Side-chain edits in a nanobody against a TGS domain-containing protein from Anaerolineae

The nanobody covers a surface of this TGS domain-containing protein from Anaerolineae that runs from the N-terminus across a strand and its adjoining loops to a helix bearing acidic side chains. All structures and binding outcomes described here are computational predictions, and none comes from an assay.

Target sequence: MRFLEVHLTLHGILRDYLPRPAKGKTTLTLPEGATIEDVCEQLKIKQTVSAAVGGVQVENNHVLQDGDEVQMFRMIGGG

Starting nanobody: QVQLVESGGGSVQPGGSLRLSCVVSGYTSDLFLTGWFRQVPGKGLEWVSGILTVSGRAYYADSVKGRFTISQDNAKNTVYLQMNSLKPEDTAMYYCAAVLFYYDTYKDSTYWGKGTQVTVSS

Here is the predicted structure of the unmutated complex.
């Protein structure tokens, strides 16, 4: 195994963490064992997010796998 | 030009310790991730350890957990691998790898050092 690659899509106002040409999308290289929380910290996303991997909602401590399709949304009602 | 320079390799007896260093220079983007890989002649490249630059969170292959510690000094753009309780099977060429993220292109790129040899034998 090497580093992992994940495909991230940020939705709604979270798109503002990436410049406009990215259209809320980026590919990230991460170590084996990295979590949703690690992605947020690396991209400097300070607000609480709701995350899905492959369309299934996951907790922020969810461990990512190589090739994961990750979607992030702002947390409604909580912050 | 991005450059990675490893140092600290050498020969030790089983049970010994070595500290590898990797200095990353020549970049203008954010350093996302630094890690260590190793290769035994005739075998594939094996991931050893990684550290996420922002969080400082460290990750290890099962074969080295409890014996190796990765750390960073961001002021010096340097990542360390402290290797304790070394075994003959830890003998390998150790390579540093760095992942830089370029916000102007929204791409990362992985850069590799030339390696530093670690030999563990009686």
């Amino acid at each position: 195994m090497r580093f992992l690659e994940v495909h991230l899509t940020l939705h709604g106002i979270l798109r503002d963490y990436l410049p406009r040409p990215a259209k809320g999308k980026t590919t990230l290289t991460l170590p084996e064992g990295a979590t949703i929380e690690d992605v947020c910290e690396q991209l400097k996303i300070k607000q609480t997010v709701s995350a899905a991997v492959g369309g299934v909602q996951v907790e922020n401590n969810h461990v990512l796998q190589d090739g994961d399709e990750v979607q992030m949304f702002r947390m409604i009602g909580g912050g | 030009q991005v450059q990675l320079v490893e140092s600290g390799g050498g020969s030790v007896q089983p049970g010994g310790s070595l500290r590898l260093s990797c200095v990353v220079s020549g970049y203008t983007s954010d350093l996302f991730l630094t890690g260590w890989f190793r290769q035994v002649p005739g075998k594939g490249l094996e991931w050893v350890s990684g550290i996420l630059t922002v969080s400082g969170r460290a990750y290890y292959a099962d074969s080295v957990k409890g014996r190796f510690t990765i750390s960073q000094d961001n002021a010096k753009n340097t990542v360390y691998l402290q290797m304790n309780s070394l075994k003959p099977e830890d003998t390998a060429m150790y390579y540093c790898a760095a992942v830089l993220f370029y916000y102007d292109t929204y791409k990362d790129s992985t850069y590799w050092g030339k390696g530093t040899q670690v030999t563990v034998s009686s």

Residues are numbered sequentially along each chain, without an antibody numbering scheme. Initially, CDR1 and the framework lie around target Phe3, CDR2 reaches from target Pro31 to the helix at Asp38 to Gln42, and CDR3 follows the strand from Thr26 to Thr29. Edits are always in the binder. Each variant is made from and compared with the baseline, the best design up to that point.

Val54Ser/Thr110Phe alters CDR2 and CDR3. Val54 packs against target Gln42 and hydrogen-bonds to it through the backbone, while Thr110 has no consistent target contact. The pair is predicted to weaken binding and is dropped. No reliable binding mode emerges, and either the lost valine packing or the added aromatic bulk could be responsible.

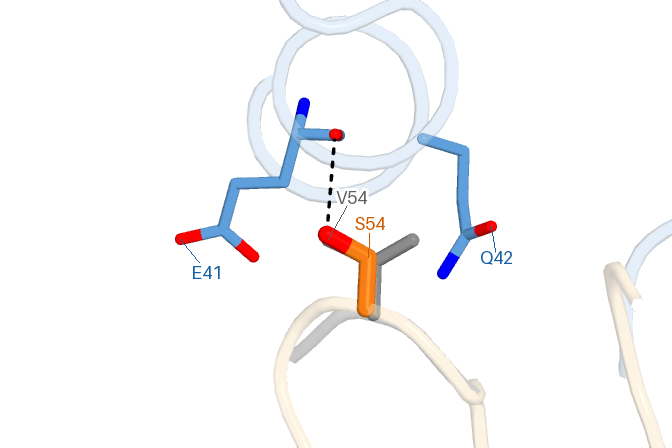
Val54Ser beside target Glu41 and Gln42, with the old side chain in gray, the new one in orange and target residues in blue. Dashes in these pictures mark polar contacts in a single prediction; only those that persist from model to model count as bonds in the text.

Asp104Asn changes a CDR3 residue that makes no regular contact with the target. Predicted affinity is higher, and the variant becomes the baseline. Asn104 only grazes target Pro19, but binder Tyr103 now packs on Leu18, Ser55 gains a backbone hydrogen bond to Gln42, and Phe32 shifts from Leu43 to Leu30. Removing a charge may help the loop settle against this nonpolar patch.

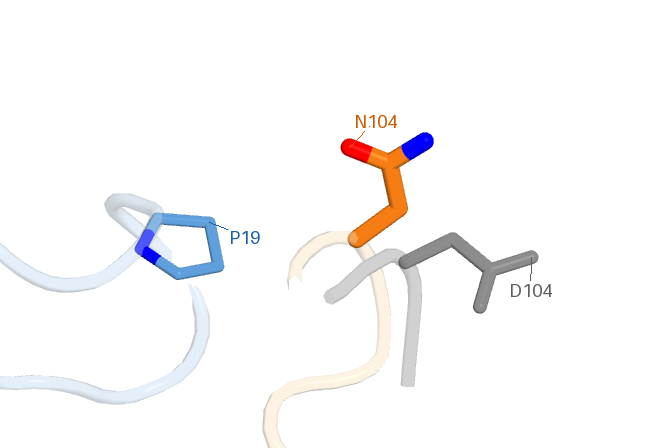
Asp104Asn with target Pro19.

Ala97Leu enlarges a residue at the base of CDR3 that rests on target Phe3. The edit is predicted to weaken binding greatly. Leu97 still meets Phe3 and binder Asp30 gains a salt bridge to Lys44, but Val99 loses Phe3, and framework Phe37 and Trp47 lose Arg2 and Glu32, respectively. Leucine probably crowds the space around Phe3.

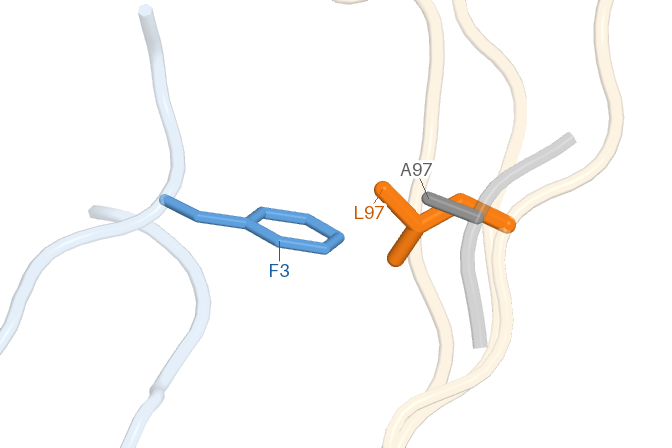
Ala97Leu with target Phe3.

Gly35Asp adds a carboxylate in CDR1, where glycine lightly touches target Phe3. Predicted affinity falls sharply, and the nanobody cannot be placed with confidence. A charged group would plausibly be both cramped and poorly hydrated beside this ring.

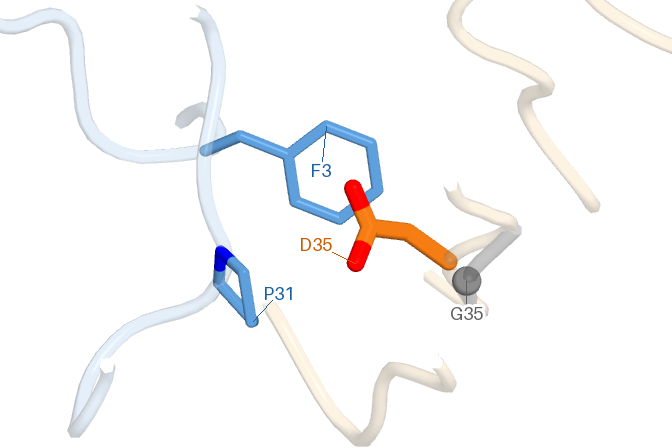
Gly35Asp, superimposed on the baseline pose, with target Phe3 and Pro31.

Tyr106Met replaces a CDR3 ring that packs on target Pro19, Pro21 and Ala22, at a position whose backbone hydrogen-bonds to Thr26. A large drop in affinity is predicted, so tyrosine stays. The model settles on no dependable pose, leaving no contacts to explain why methionine fares so poorly.

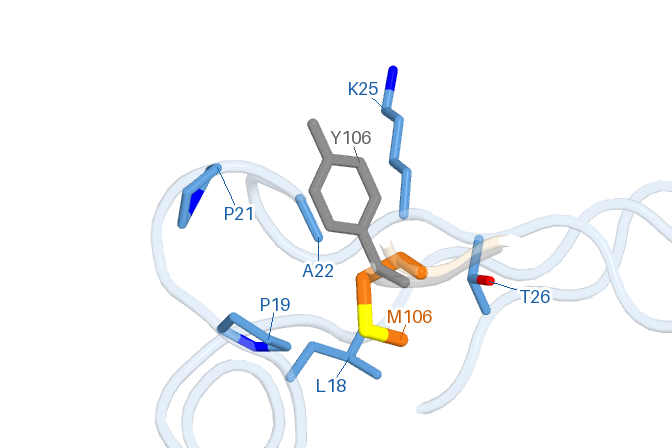
Tyr106Met with target Leu18, Pro19, Pro21, Ala22, Lys25 and Thr26.

Gly35Arg puts a long, positive side chain in place of the glycine bordering target Phe3. Binding is predicted to be much weaker, again without a well-defined complex. Since both charges fare badly, the likely problem is a lack of room or the burial of charge of either sign.

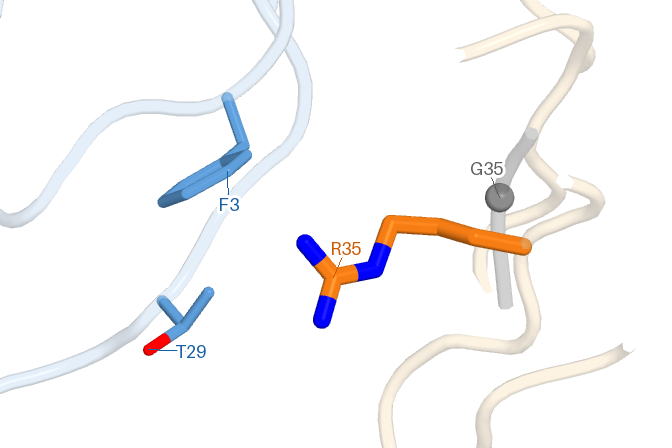
Gly35Arg with target Phe3 and Thr29.

Leu52His alters the CDR2 residue that sits against target Pro31, Asp38 and Gln42. Predicted affinity is far lower, and the binding mode becomes uncertain. A flat, polar imidazole may be a poor substitute for leucine against the proline ring and the nonpolar parts of the helix side chains.

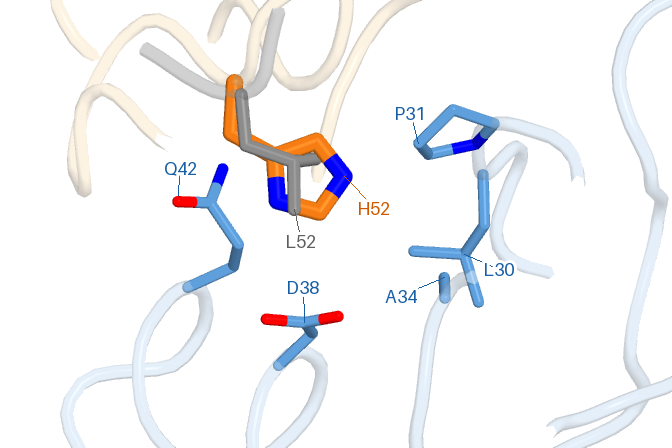
Leu52His, superimposed on the baseline pose, with target Leu30, Pro31, Ala34, Asp38 and Gln42.

Tyr106Ala cuts the tyrosine lying on target Pro19, Pro21 and Ala22 down to a methyl group. This is predicted to strengthen binding and is carried forward. Ala106 keeps the Pro19 contact and the backbone hydrogen bond to Thr26, so the ring is evidently dispensable. Alanine may let the backbone sit comfortably against the strand, although the contacts do not reveal why methionine is so much less favorable than either alanine or tyrosine.

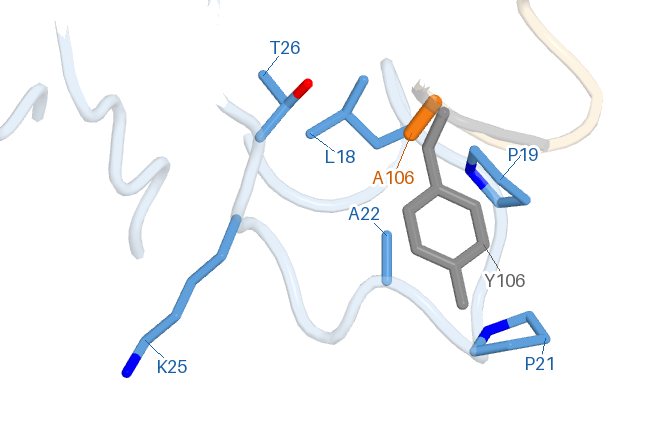
Tyr106Ala with target Leu18, Pro19, Pro21, Ala22, Lys25 and Thr26.

Leu52Ser introduces a small hydroxyl side chain where leucine spans target Pro31, Asp38 and Gln42. The edit is predicted to weaken binding severely, and no trustworthy pose results. Serine presumably leaves a gap, and together with histidine it suggests a need for nonpolar bulk here.

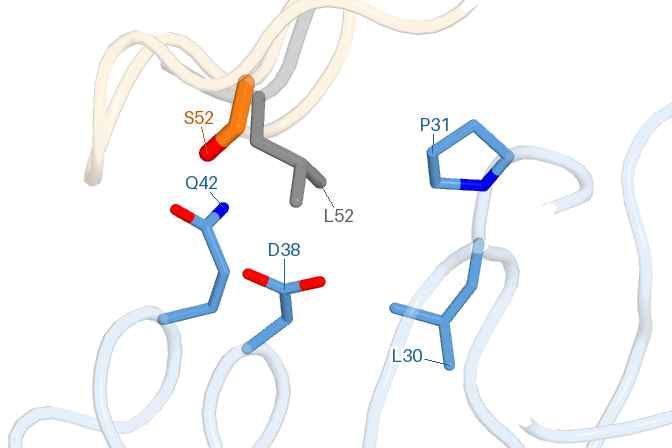
Leu52Ser, superimposed on the baseline pose, with target Leu30, Pro31, Asp38 and Gln42.

Val54Asn exchanges the valine that packs on and hydrogen-bonds to target Gln42 for an amide. Predicted affinity is essentially unchanged, and the baseline keeps valine. Asn54 preserves both interactions, although neighboring Ser55 loses its backbone bond to Gln42. A bond made by the main chain probably allows some freedom in the side chain, so polarity alone is unlikely to explain the earlier variant containing Ser54.

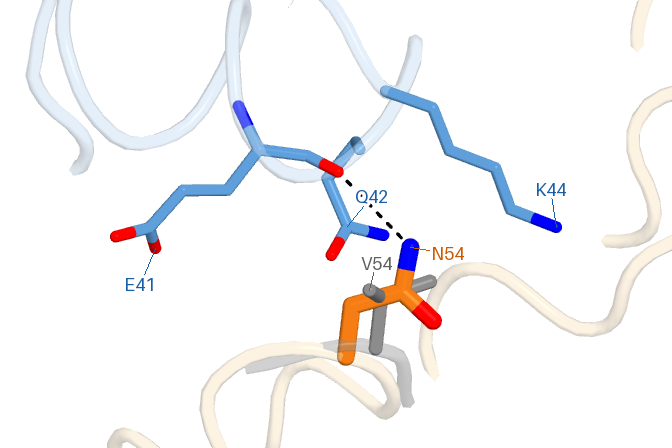
Val54Asn with target Glu41, Gln42 and Lys44.

Leu33Phe enlarges a CDR1 residue in contact with target Phe3, Thr29, Leu30 and Pro31. Here predicted affinity is lower, and leucine is retained. Phe33 touches the same residues, while binder Phe101 gains Leu18 and Trp47 loses Met1. The ring finds no new partner and may slightly displace an interface that leucine already fills.

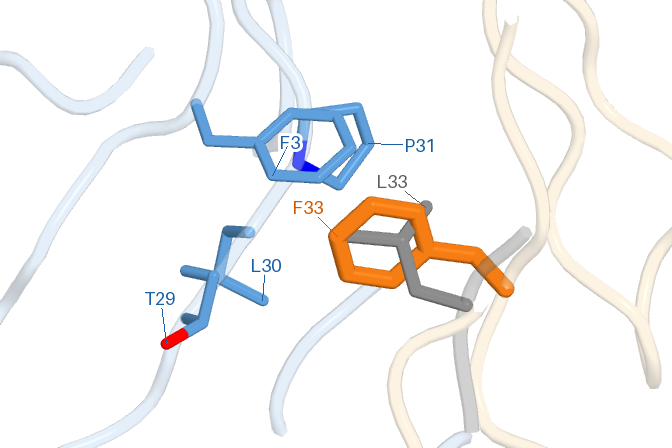
Leu33Phe with target Phe3, Thr29, Leu30 and Pro31.

Asp108Tyr replaces a CDR3 carboxylate that hydrogen-bonds to both the backbone and the side chain of target Thr29. Much weaker binding is predicted. Tyr108 packs on Thr27 and Leu28 instead, and despite some new peripheral contacts, binder Phe101 loses Leu28 and Leu43 and Tyr103 loses Tyr17. The cost could come from the missing hydrogen bonds or from the ring pushing CDR3 out of position.

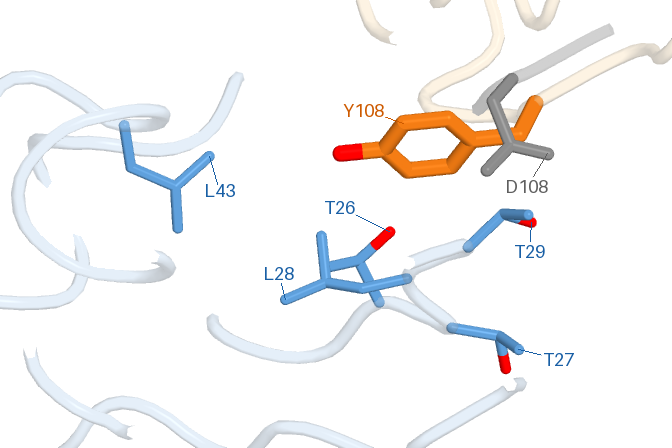
Asp108Tyr with target Thr26, Thr27, Leu28, Thr29 and Leu43.

Tyr59Phe/Phe101Tyr removes a hydroxyl from CDR2 and adds one to CDR3. Tyr59 packs on target Pro31, Gly33 and Ala34 and hydrogen-bonds to Asp38, while Phe101 packs on Leu28 and Leu43. Together the edits are predicted to strengthen binding, and both enter the baseline. Each ring keeps its packing, with the bond to Asp38 lost and a new one formed from Tyr101 to Thr26. Binder Tyr103 moves from Tyr17 and Leu18 to Leu43 and the backbone of Gln42, and Ser55 reaches Glu41. Better anchoring of CDR3 is a plausible cause, but neither edit is examined alone.

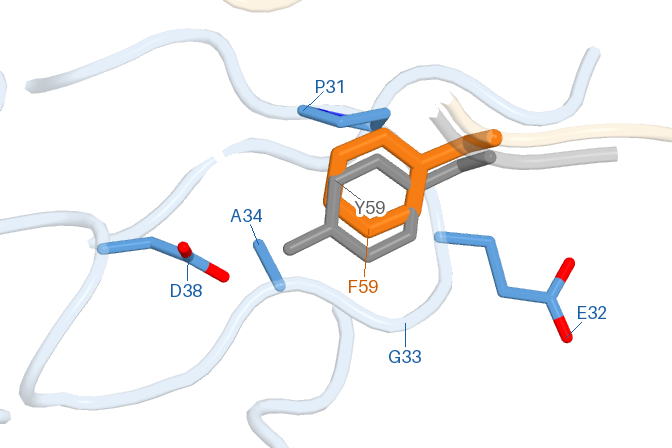
Tyr59Phe with target Pro31, Glu32, Gly33, Ala34 and Asp38.

Leu52Ile moves the branch point of the side chain lying against target Pro31, Asp38 and Gln42. Predicted affinity is far below that of the baseline. Ile52 keeps Pro31 and Asp38 but misses Gln42, and binder Val54 loses its hydrogen bond to that residue. Binder Ser55 and Leu33 also part from Glu41 and Thr29, respectively. Hydrophobicity therefore seems insufficient, and leucine's particular shape probably seats CDR2 on the helix.

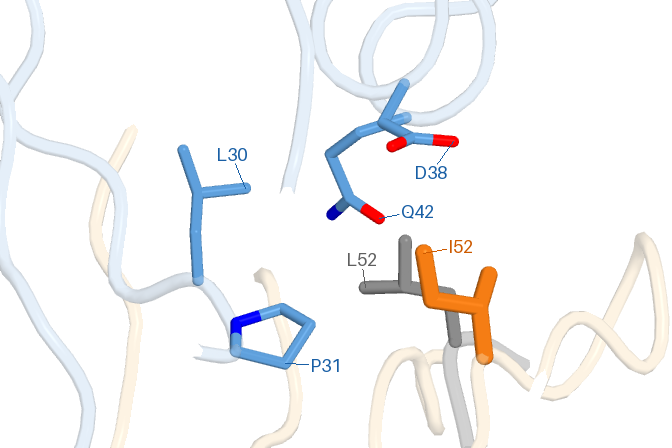
Leu52Ile with target Leu30, Pro31, Asp38 and Gln42.

Thr34Leu changes a CDR1 residue with no persistent target contact. Predicted affinity rises, and the edit joins the baseline. Leu34 has no steady partner on the target either, and binder Tyr103 stops packing on Leu43, so the contacts do not account for the gain. Better packing within the nanobody is one possibility.

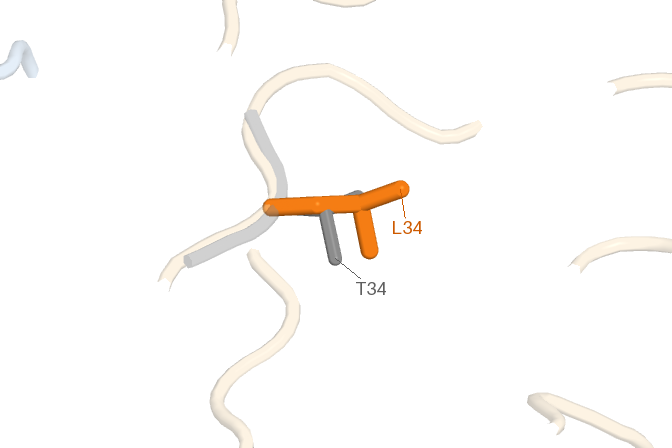
Thr34Leu, with no target residue close enough to be drawn.

Asp108Ser shortens and neutralizes the residue hydrogen-bonded to target Thr29. Binding is predicted to stay about the same, and aspartate remains. Ser108 only brushes Thr27 and Thr29, while binder Phe32 gains packing on Leu30. The hydrogen bonds thus appear expendable, which points to bulk as the likelier problem with tyrosine.

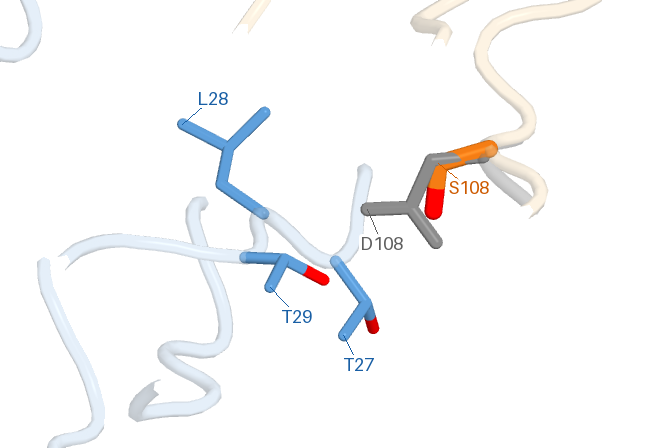
Asp108Ser with target Thr27, Leu28 and Thr29.

The best design overall carries Thr34Leu/Tyr59Phe/Phe101Tyr/Asp104Asn/Tyr106Ala. Its predicted affinity is far higher than that of the starting nanobody, and its interface is modelled with confidence.

Final nanobody: QVQLVESGGGSVQPGGSLRLSCVVSGYTSDLFLLGWFRQVPGKGLEWVSGILTVSGRAFYADSVKGRFTISQDNAKNTVYLQMNSLKPEDTAMYYCAAVLYYYNTAKDSTYWGKGTQVTVSS

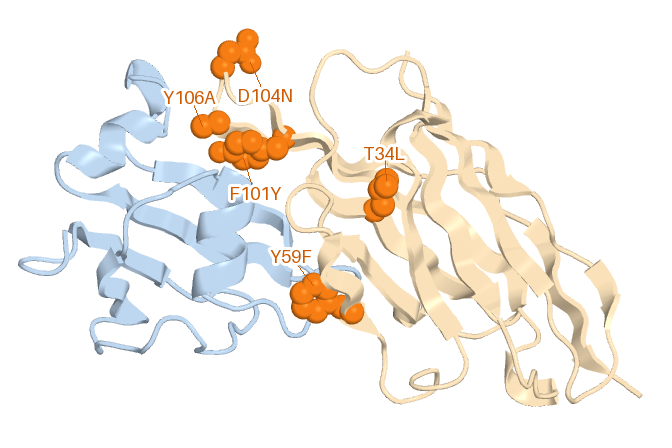
The final complex, with the target in pale blue, the binder in pale orange and side chains that differ from the start as orange spheres.

For this target, the predictions favor a close nonpolar fit around its Phe3 and Pro31. Binder Leu33, Phe37, Trp47 and Val99 cover Phe3, with Gly35 and Ala97 best left small and Leu33 preferred to phenylalanine. Position 52 calls for leucine, since histidine, serine and even isoleucine are strongly disfavored. Nearby, an aromatic ring at 59 covers target Pro31 to Ala34, Arg57 forms a salt bridge with Asp38, and the backbones of binder residues 32, 54 and 55 hold Gln42, with valine or asparagine acceptable at 54.

In CDR3, the predictions favor neutral asparagine at 104, alanine at 106 with its backbone bonded to target Thr26, and a compact polar residue at 108. Tyr101, which combines packing on target Leu28 and Leu43 with a bond to Thr26, is supported only jointly with Phe59. Leucine is preferred at 34, outside the contact surface. The changes to avoid are charge or bulk beside target Phe3, reshaping of binder Leu52, methionine at 106 and a large ring at 108.